The target is a SpoVT-AbrB domain-containing protein from Cytophagales.

Target sequence: MKLQNGHIIIPADVFSRILEGEEQVNLVYYPERNQLLFAGKSKVFFEKLHKTKWQRLKDKNAQGDKSLFVREILLDYDLDDTDRVLTCEIKTTGIISIELA

Starting antibody Fv, numbered sequentially along each chain: VH: EVQLVQSGAEVKKPGSSVKVSCKASGGSFTDHAFSWVRQAPGQGLEWMGGIIPIRRKINYAQKFQGRVTITADESTSTAYMELSSLRSEDTAVYYCARRDLRPTQGYHSWGQGTLVTVSS VL: NFMLTQPHSVSESPGKTVTISCTRSSGDVLDDYNYWYQQRPGSAPTTVIYRYDERPSGVPDRFSGSIDSSSNSASLTISGLKTEDEADYYCQSRDRSSRVKVFGGGTKLTVL

Predicted starting complex, target first:
Amino acid sequence: MKLQNGHIIIPADVFSRILEGEEQVNLVYYPERNQLLFAGKSKVFFEKLHKTKWQRLKDKNAQGDKSLFVREILLDYDLDDTDRVLTCEIKTTGIISIELA
Amino acid sequence: EVQLVQSGAEVKKPGSSVKVSCKASGGSFTDHAFSWVRQAPGQGLEWMGGIIPIRRKINYAQKFQGRVTITADESTSTAYMELSSLRSEDTAVYYCARRDLRPTQGYHSWGQGTLVTVSS
Amino acid sequence: NFMLTQPHSVSESPGKTVTISCTRSSGDVLDDYNYWYQQRPGSAPTTVIYRYDERPSGVPDRFSGSIDSSSNSASLTISGLKTEDEADYYCQSRDRSSRVKVFGGGTKLTVL
Repeated sequence: MKLQNGHIIIPADVFSRILEGEEQVNLVYYPERNQLLFAGKSKVFFEKLHKTKWQRLKDKNAQGDKSLFVREILLDYDLDDTDRVLTCEIKTTGIISIELA
Repeated sequence: EVQLVQSGAEVKKPGSSVKVSCKASGGSFTDHAFSWVRQAPGQGLEWMGGIIPIRRKINYAQKFQGRVTITADESTSTAYMELSSLRSEDTAVYYCARRDLRPTQGYHSWGQGTLVTVSS
Repeated sequence: NFMLTQPHSVSESPGKTVTISCTRSSGDVLDDYNYWYQQRPGSAPTTVIYRYDERPSGVPDRFSGSIDSSSNSASLTISGLKTEDEADYYCQSRDRSSRVKVFGGGTKLTVL
């Protein structure tokens, strides 16, 4: 996954494996660990464990890549918004963990 | 209700230093970012620098780089600004300002201001 | 870095509408948030607009913020002017790359 112009770009193969059929995700940012977590909205346990906000996944390109808007988090927490490859972990529960700094 | 209380007015000689404190009450100290802003007599607001304690991030205005030191003490919920090598042009009211780090509450609360007078 | 240019003063009658402009000299006005602060004489500033167009609790809805990309500017609009609105108004933004915050020069609003 990569950060591009204030968006997290989700590769089509990751979308197909973890988020297939999802139109929305729940996400939360934890500043003390600089960690963004998100999961498909169908994973209700994630919303119960965290104070999340939802958003719609947007189509990025014809290859089936999706995008998530994170510019507001980057601005609110003074994070580096330079386009870059992101360190991520996909948990067995379907939660995606991303290091934003 | 959140309040920011700053240390009292100071009179300083040129070449000395001043350290202004800003004690925050109410809310979690680490859920906020702090800025220091000054205002010379009859002039506008000028940003000096800021700190995001939970991220351990400090930013300074280039004009003050090397003369200003901004710190925070979580245990006392207090932010500090120290300005060194004072000149007469540094005579101003110094404000601390606080913003929420969560997107739904991102606005500044302001301290009462601290007058620093630099005179020979 | 960039400058934020505001008119030095504006005036208008009670009940009317005033708009205070804040023009960014370089880079895009949408690169980072825009804020508006009110400062009455002898007082600390207070926030009236944050994150482009949002109002803190307790700020009346006659205060509104907007962005005009064609002029690369932000605006504060105050409708239904009251004498209590007489104050200095400052816009503020941030340089995205350096994270330095920049204030406009301020606008004195007179309500007469």

All structures and binding effects described here are computed estimates, and none has been tested by experiment.

The first candidate carries heavy I52M in CDR-H2. The contacts of heavy I52 are unknown, because the starting design cannot be placed reliably on the target. In comparison to that design, the candidate shows a predicted gain in affinity and becomes the parent sequence, on which further edits are made. Heavy M52 rests against target Y77, suggesting that flexible methionine fits the ring better than branched isoleucine.

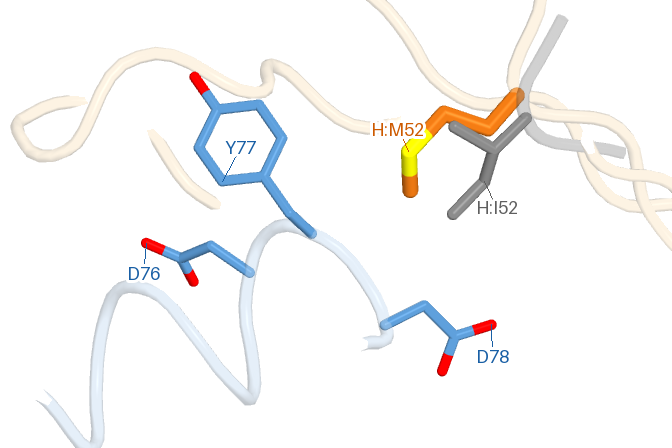
Heavy I52M, with the old side chain in gray, the new one in orange, and target D76, Y77 and D78 in blue. These views use one predicted model apiece and draw its polar contacts as dashes; the text counts only contacts that most of the models share.

The second candidate combines heavy L101H in CDR-H3 with light Y33M in CDR-L1. Heavy L101 lies against target Y77 and hydrogen-bonds to it through the backbone, while light Y33 contacts target L75. As a result of these edits, predicted affinity decreases sharply, and both are discarded. No reliable complex emerges, possibly because nonpolar contact with the target helix is disturbed at either site.

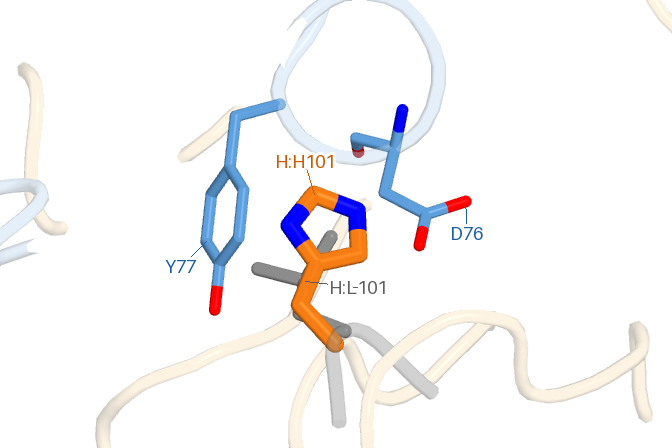
Heavy L101H laid onto the parent's pose, with target D76 and Y77.

The third candidate pairs heavy M52E with light R51H in CDR-L2. Heavy M52 touches target Y77, and light R51 forms a salt bridge with target D76. When compared with the parent sequence, the pair produces much looser modeled binding and is not kept. The pose is uncertain. Adding a carboxylate and removing an arginine may each be unfavorable near this acidic surface.

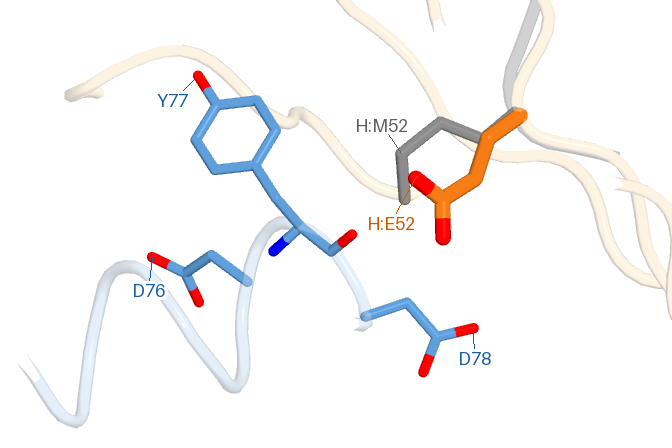
Heavy M52E laid onto the parent's pose, with target D76, Y77 and D78.

The fourth candidate carries heavy R55L in CDR-H2. The arginine lies against target P31 and L79 and hydrogen-bonds to target N34 and the Y77 backbone. Relative to the parent sequence, this binder shows a predicted loss of affinity and is set aside. It cannot be positioned with confidence, perhaps because the leucine side chain offers no hydrogen bonds to hold this pose.

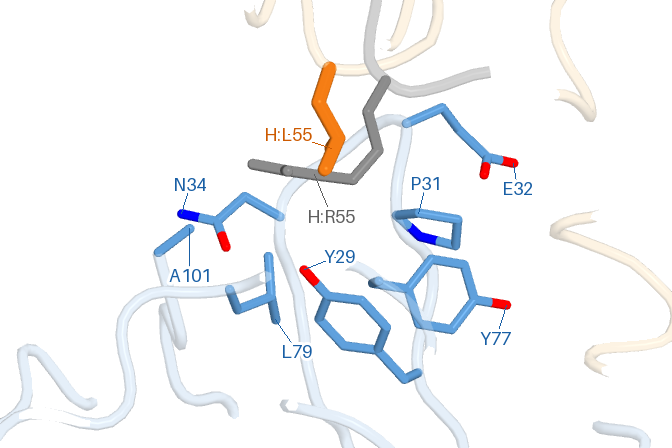
Heavy R55L, with target residues including P31, N34, Y77 and L79.

The fifth candidate joins heavy I54N in CDR-H2 to light R99H in CDR-L3. Heavy I54 contacts target P31 and E32, while light R99 pairs with target D78 and hydrogen-bonds to the L79 backbone. With these edits, computed affinity falls steeply, and the parent sequence stands. No dependable pose is found. Lost nonpolar contact, lost charge pairing or both could be responsible.

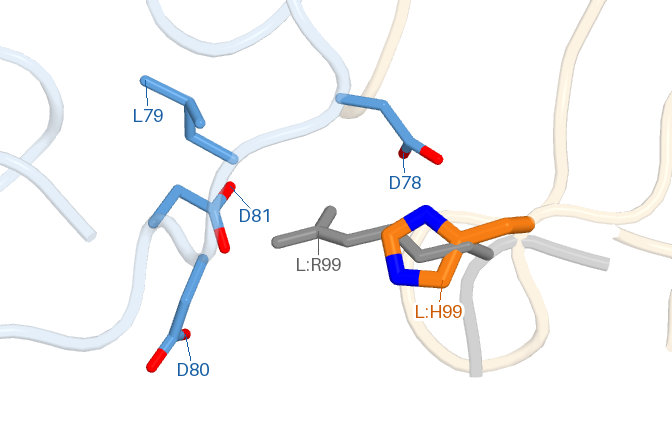
Light R99H, with target D78, L79, D80 and D81.

The sixth candidate carries heavy P103G and G106K in CDR-H3 and light L30G in CDR-L1. Neither heavy residue touches the target consistently, and the light L30 backbone hydrogen-bonds to target R71. Compared with the parent sequence, the edits produce tighter predicted binding, and all are carried forward. Heavy K106 forms a salt bridge with target D76, heavy G103 has no stable partner, and light G30 keeps the backbone bond. The added charge pair may help, as may freer loops, but their contributions cannot be separated.

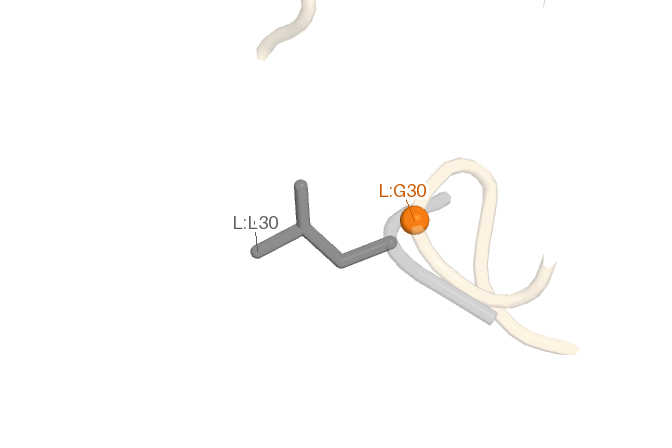
Light L30G, with no target residue near enough to be drawn.

The seventh candidate carries heavy R55F. The arginine contacts target P31, Y77 and L79 and hydrogen-bonds to the Y77 backbone. In comparison to the parent sequence, the binder shows a loss of computed affinity and is not retained. Heavy F55 preserves the packing but lacks the hydrogen bond, which appears to matter in this pose. New bonds from light Y33 to target D76 and from light R99 to target D78 evidently do not compensate.

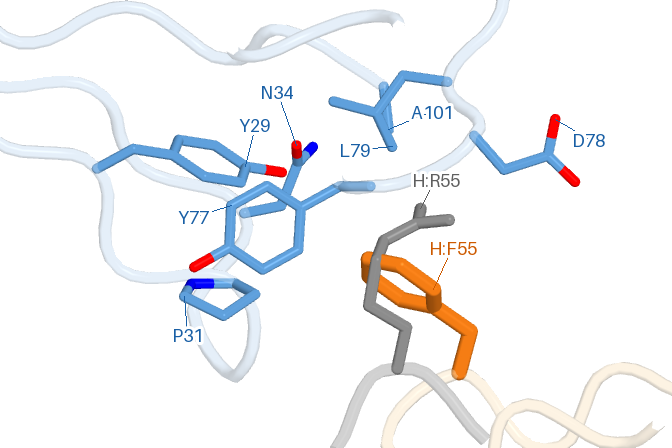
Heavy R55F, with target residues including P31, Y77 and L79.

The eighth candidate combines heavy R55I, heavy N59R and light Y33R. Heavy R55 spans target P31, Y77 and L79, heavy N59 hydrogen-bonds to target D78, and light Y33 touches target L75. As a result of the edits, modeled affinity decreases, and none is kept. Heavy I55 retains only target P31, and heavy R59 grazes target D78. Light R33 pairs with target E72 and D76, while light R51 loses that aspartate, so the new charge may partly displace existing interactions.

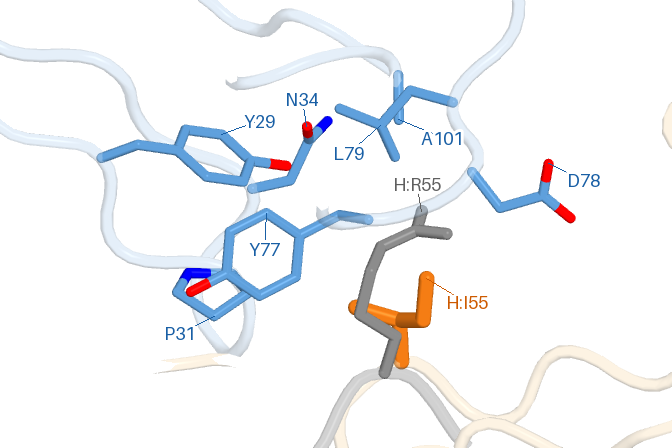
Heavy R55I, with target residues including P31, Y77 and L79.

The ninth candidate carries light R51K and, in CDR-L3, light R94L. Light R51 bridges target E72 and D76, while light R94 pairs with target D78 and hydrogen-bonds to the L75 backbone. Against the parent sequence, these edits produce looser predicted binding and are dropped. Light K51 reaches only target E72, and light L94 hardly meets target D78. Arginine's ability to engage several partners at once may be missed at either position.

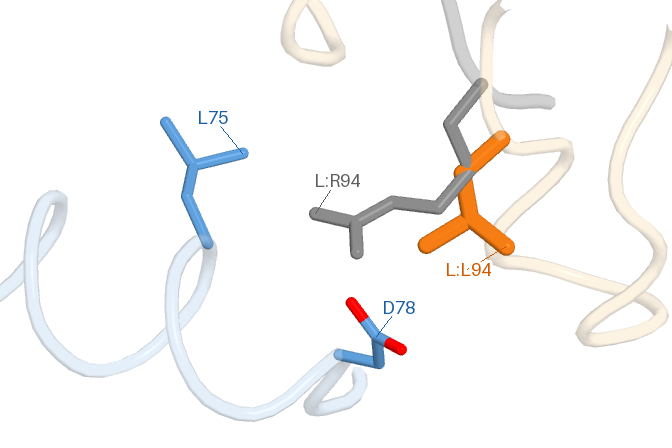
Light R94L, with target L75 and D78.

The tenth candidate pairs heavy R55F with light Y52D in CDR-L2. Heavy R55 contacts target P31, Y77 and L79, and light Y52 hydrogen-bonds to target R71. Relative to the parent sequence, this binder shows a predicted gain in affinity, and both edits are adopted. The binder shifts on the target, leaving heavy F55 against target P31 and Y77 and light D52 without a lasting contact. Salt bridges appear from heavy K57 to target D78 and from heavy R99 to target E72. Because heavy R55F alone is unfavorable, the gain seems to require light Y52D, perhaps through the altered pose.

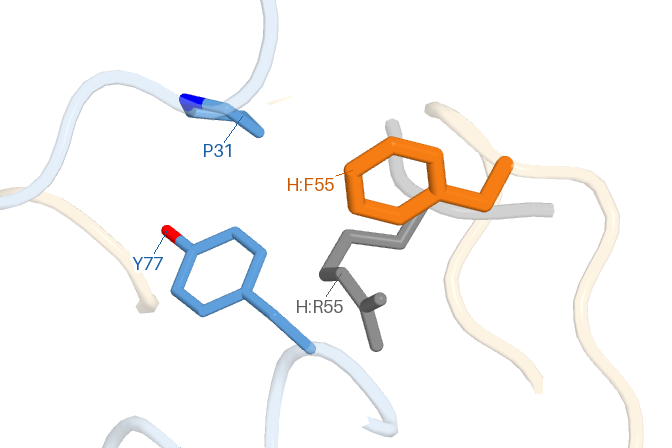
Heavy R55F, with the earlier binder laid onto the candidate's pose beside target P31 and Y77.

The eleventh candidate carries heavy R56G and K106M. Heavy R56, in CDR-H2, has no regular target partner, and heavy K106 now only brushes target E72. With these edits, computed affinity increases, and the candidate becomes the parent sequence. Heavy M106 settles against target K53 and W54, while heavy G56 still lacks a stable contact. Heavy D31 gains a salt bridge to target K51, and the heavy D100 backbone bonds to target K53. Methionine plausibly suits this basic and aromatic patch better than lysine, although the glycine may also contribute.

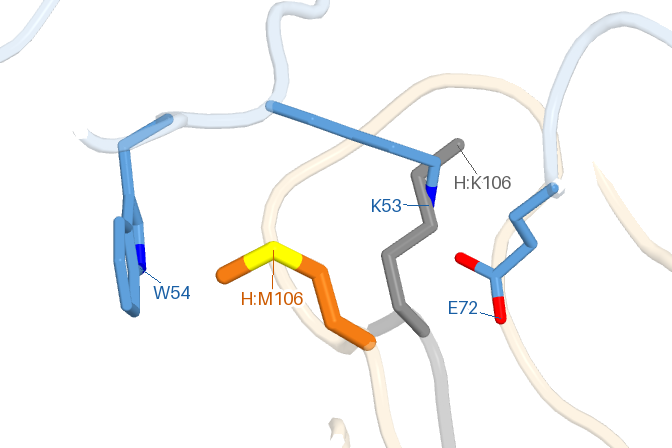
Heavy K106M, with target K53, W54 and E72.

The twelfth candidate combines heavy F55M with light R96V in CDR-L3. Heavy F55 touches target P31 and Y77, while light R96 pairs with target D81 but sits against the like charge of target R71. The edits produce modeled binding roughly equivalent to that of the parent sequence, which is retained. Heavy M55 keeps the same partners, and light V96 contacts target R71 and L75. Relief of repulsion may offset the lost charge pairing.

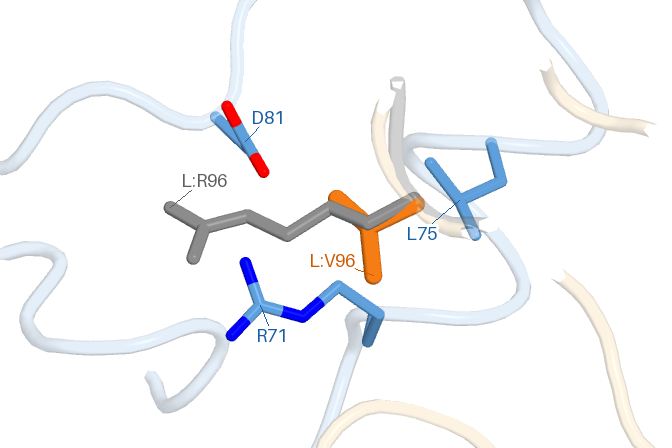
Light R96V, with target R71, L75 and D81.

The thirteenth candidate carries light R94Y. In the current pose, the arginine pairs with target D76, touches L75 and hydrogen-bonds to the E72 backbone. In comparison to the parent sequence, the binder shows a large predicted loss of affinity and is rejected. Light Y94 lies against target F69, R71, E72 and L75 and hydrogen-bonds to E72, but the pose moves and heavy K57 loses target D78. The added packing apparently cannot replace the salt bridges.

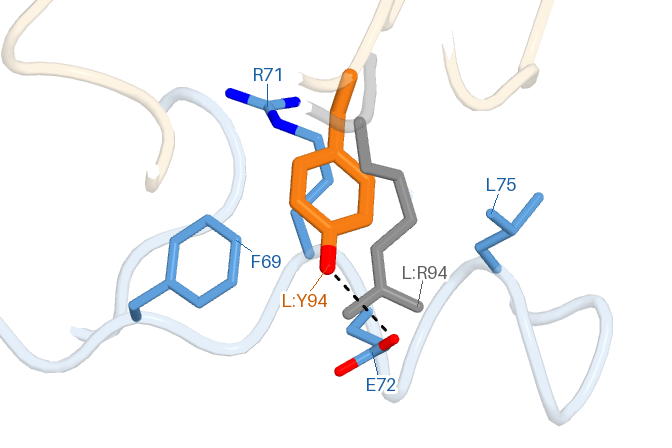
Light R94Y, with the earlier binder laid onto the candidate's pose beside target F69, R71, E72 and L75.

The fourteenth candidate carries heavy F55L, heavy L101R and light R94K. Heavy F55 contacts target P31 and Y77, heavy L101 touches target D76, and light R94 engages target E72, L75 and D76. As a result of the edits, expected affinity decreases greatly, and all are discarded. The model gives no trustworthy pose, so contacts cannot show which edit is responsible.

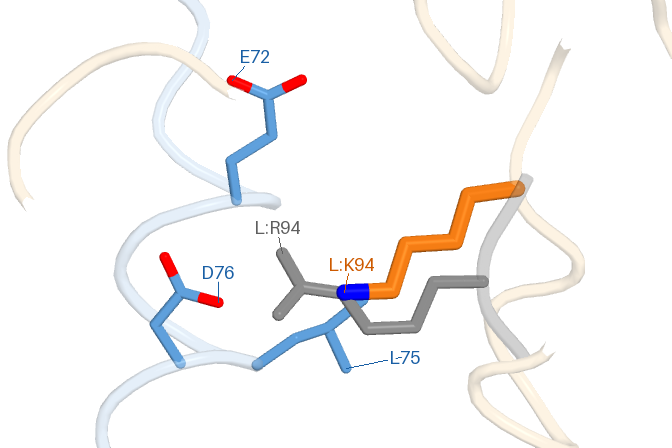
Light R94K, with target E72, L75 and D76.

The fifteenth candidate carries light R99K. The arginine touches target L75, pairs with D78 and hydrogen-bonds to the L79 backbone. When compared with the parent sequence, the edit produces essentially equivalent predicted binding and is not adopted. Light K99 keeps the packing and salt bridge without the backbone bond, suggesting that a long, positive side chain suffices here.

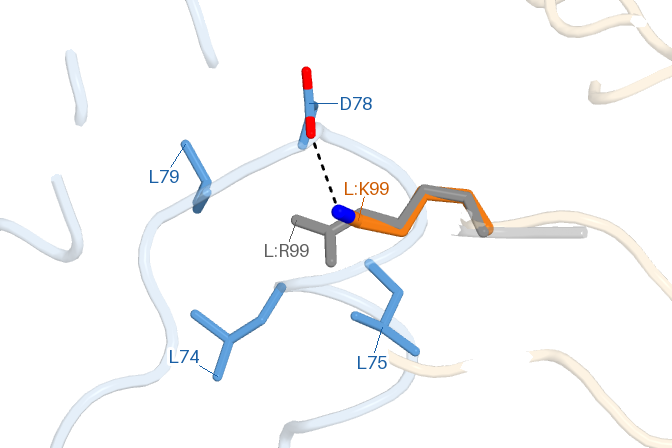
Light R99K, with target L74, L75, D78 and L79.

The sixteenth candidate pairs heavy F55L with light R99K. Heavy F55 rests on target P31 and Y77, and light R99 engages target L75, D78 and L79. This binder shows no appreciable change in computed affinity from the parent sequence, which stays in place. Heavy L55 keeps the phenylalanine's partners, and light K99 again meets target L75 and D78. Leucine thus seems tolerated in the shifted pose, which points to heavy L101R, light R94K or both in the fourteenth candidate's loss.

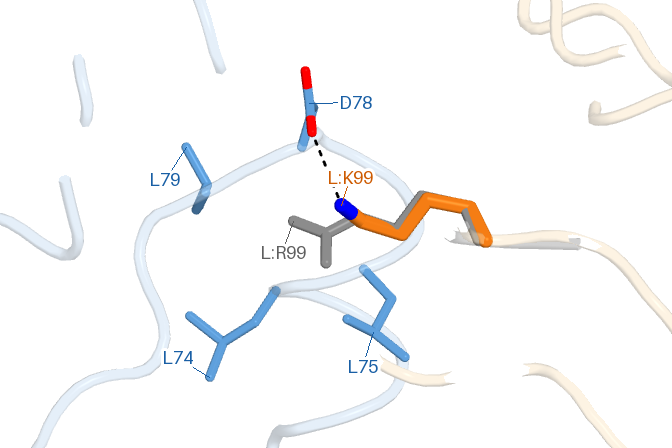
Light R99K in this candidate, with target L74, L75, D78 and L79.

The seventeenth candidate carries light R51Y. The arginine now pairs with target E72 and hydrogen-bonds to target Q55 and the W54 backbone. With this edit, predicted affinity drops markedly, and the arginine is kept. Light Y51 only hydrogen-bonds to target E72, and heavy G103 loses a backbone bond to target K53. A neutral ring probably cannot link the target's strand and helix as arginine does.

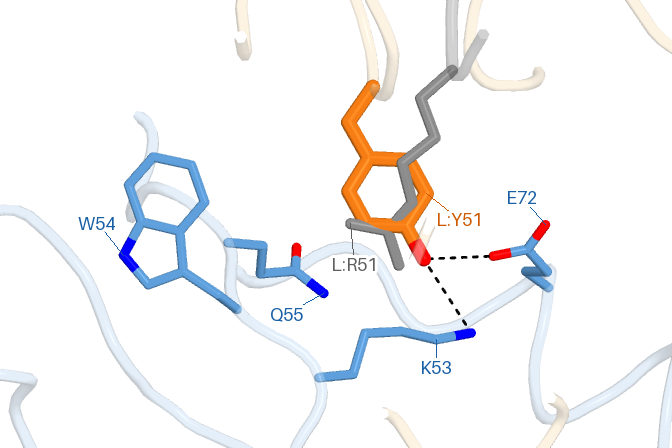
Light R51Y, with target K53, W54, Q55 and E72.

The eighteenth candidate combines light D31E, Y50E and R96K. The light D31 backbone bonds to target R71, framework residue light Y50 grazes target W54, and light R96 contacts target R71 and pairs with D81. Compared with the parent sequence, the edits produce looser modeled binding and are not retained. Light E31 keeps the backbone bond, light E50 has no persistent contact, and heavy M106 loses target W54. Light K96 stays near target R71 without pairing with D81, so uncompensated repulsion is one possible cause.

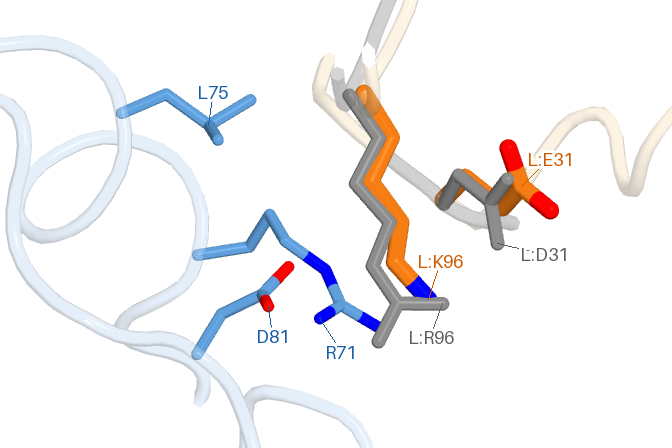
Light R96K and D31E, with target R71, L75 and D81.

The best design overall is the eleventh candidate, which has a confidently modeled interface and is predicted to bind far more tightly than the starting design. It carries heavy I52M, R55F, R56G, P103G and G106M, together with light L30G and Y52D.

Final sequence: VH: EVQLVQSGAEVKKPGSSVKVSCKASGGSFTDHAFSWVRQAPGQGLEWMGGIMPIFGKINYAQKFQGRVTITADESTSTAYMELSSLRSEDTAVYYCARRDLRGTQMYHSWGQGTLVTVSS VL: NFMLTQPHSVSESPGKTVTISCTRSSGDVGDDYNYWYQQRPGSAPTTVIYRDDERPSGVPDRFSGSIDSSSNSASLTISGLKTEDEADYYCQSRDRSSRVKVFGGGTKLTVL

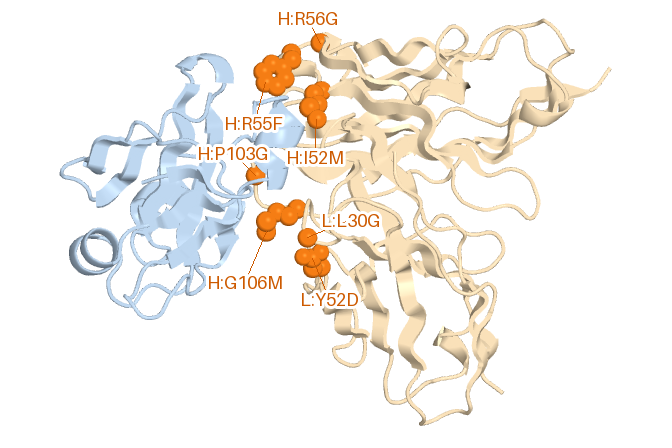
The final complex, with the target in pale blue, the binder in pale orange, and side chains that differ from the start as orange spheres.

The predictions favor a binder that presents positive side chains to the target's acidic helix and adjoining loop, from E72 to D81. Arginine is preferred at light 51 and 94, where it combines salt bridges with hydrogen bonds to the target backbone, whereas light 99 accepts arginine or lysine. Heavy K57 and R99 add further charge pairs, though neither is varied. Nonpolar side chains are favored around these charges: methionine at heavy 52, probably leucine at heavy 101, and methionine at heavy 106 against target K53 and W54. In the pose adopted with light D52, heavy 55 can meet target P31 and Y77 with phenylalanine, leucine or, apparently, methionine.

The predictions disfavor tyrosine at light 51 or 94, and a nonpolar residue at heavy 55 while light Y52 remains. Less certainly, since these edits occur only alongside others, they also argue against glutamate at heavy 52, polar replacements at heavy 54 or 101, and histidine in place of the light-chain arginines that face the target's carboxylates.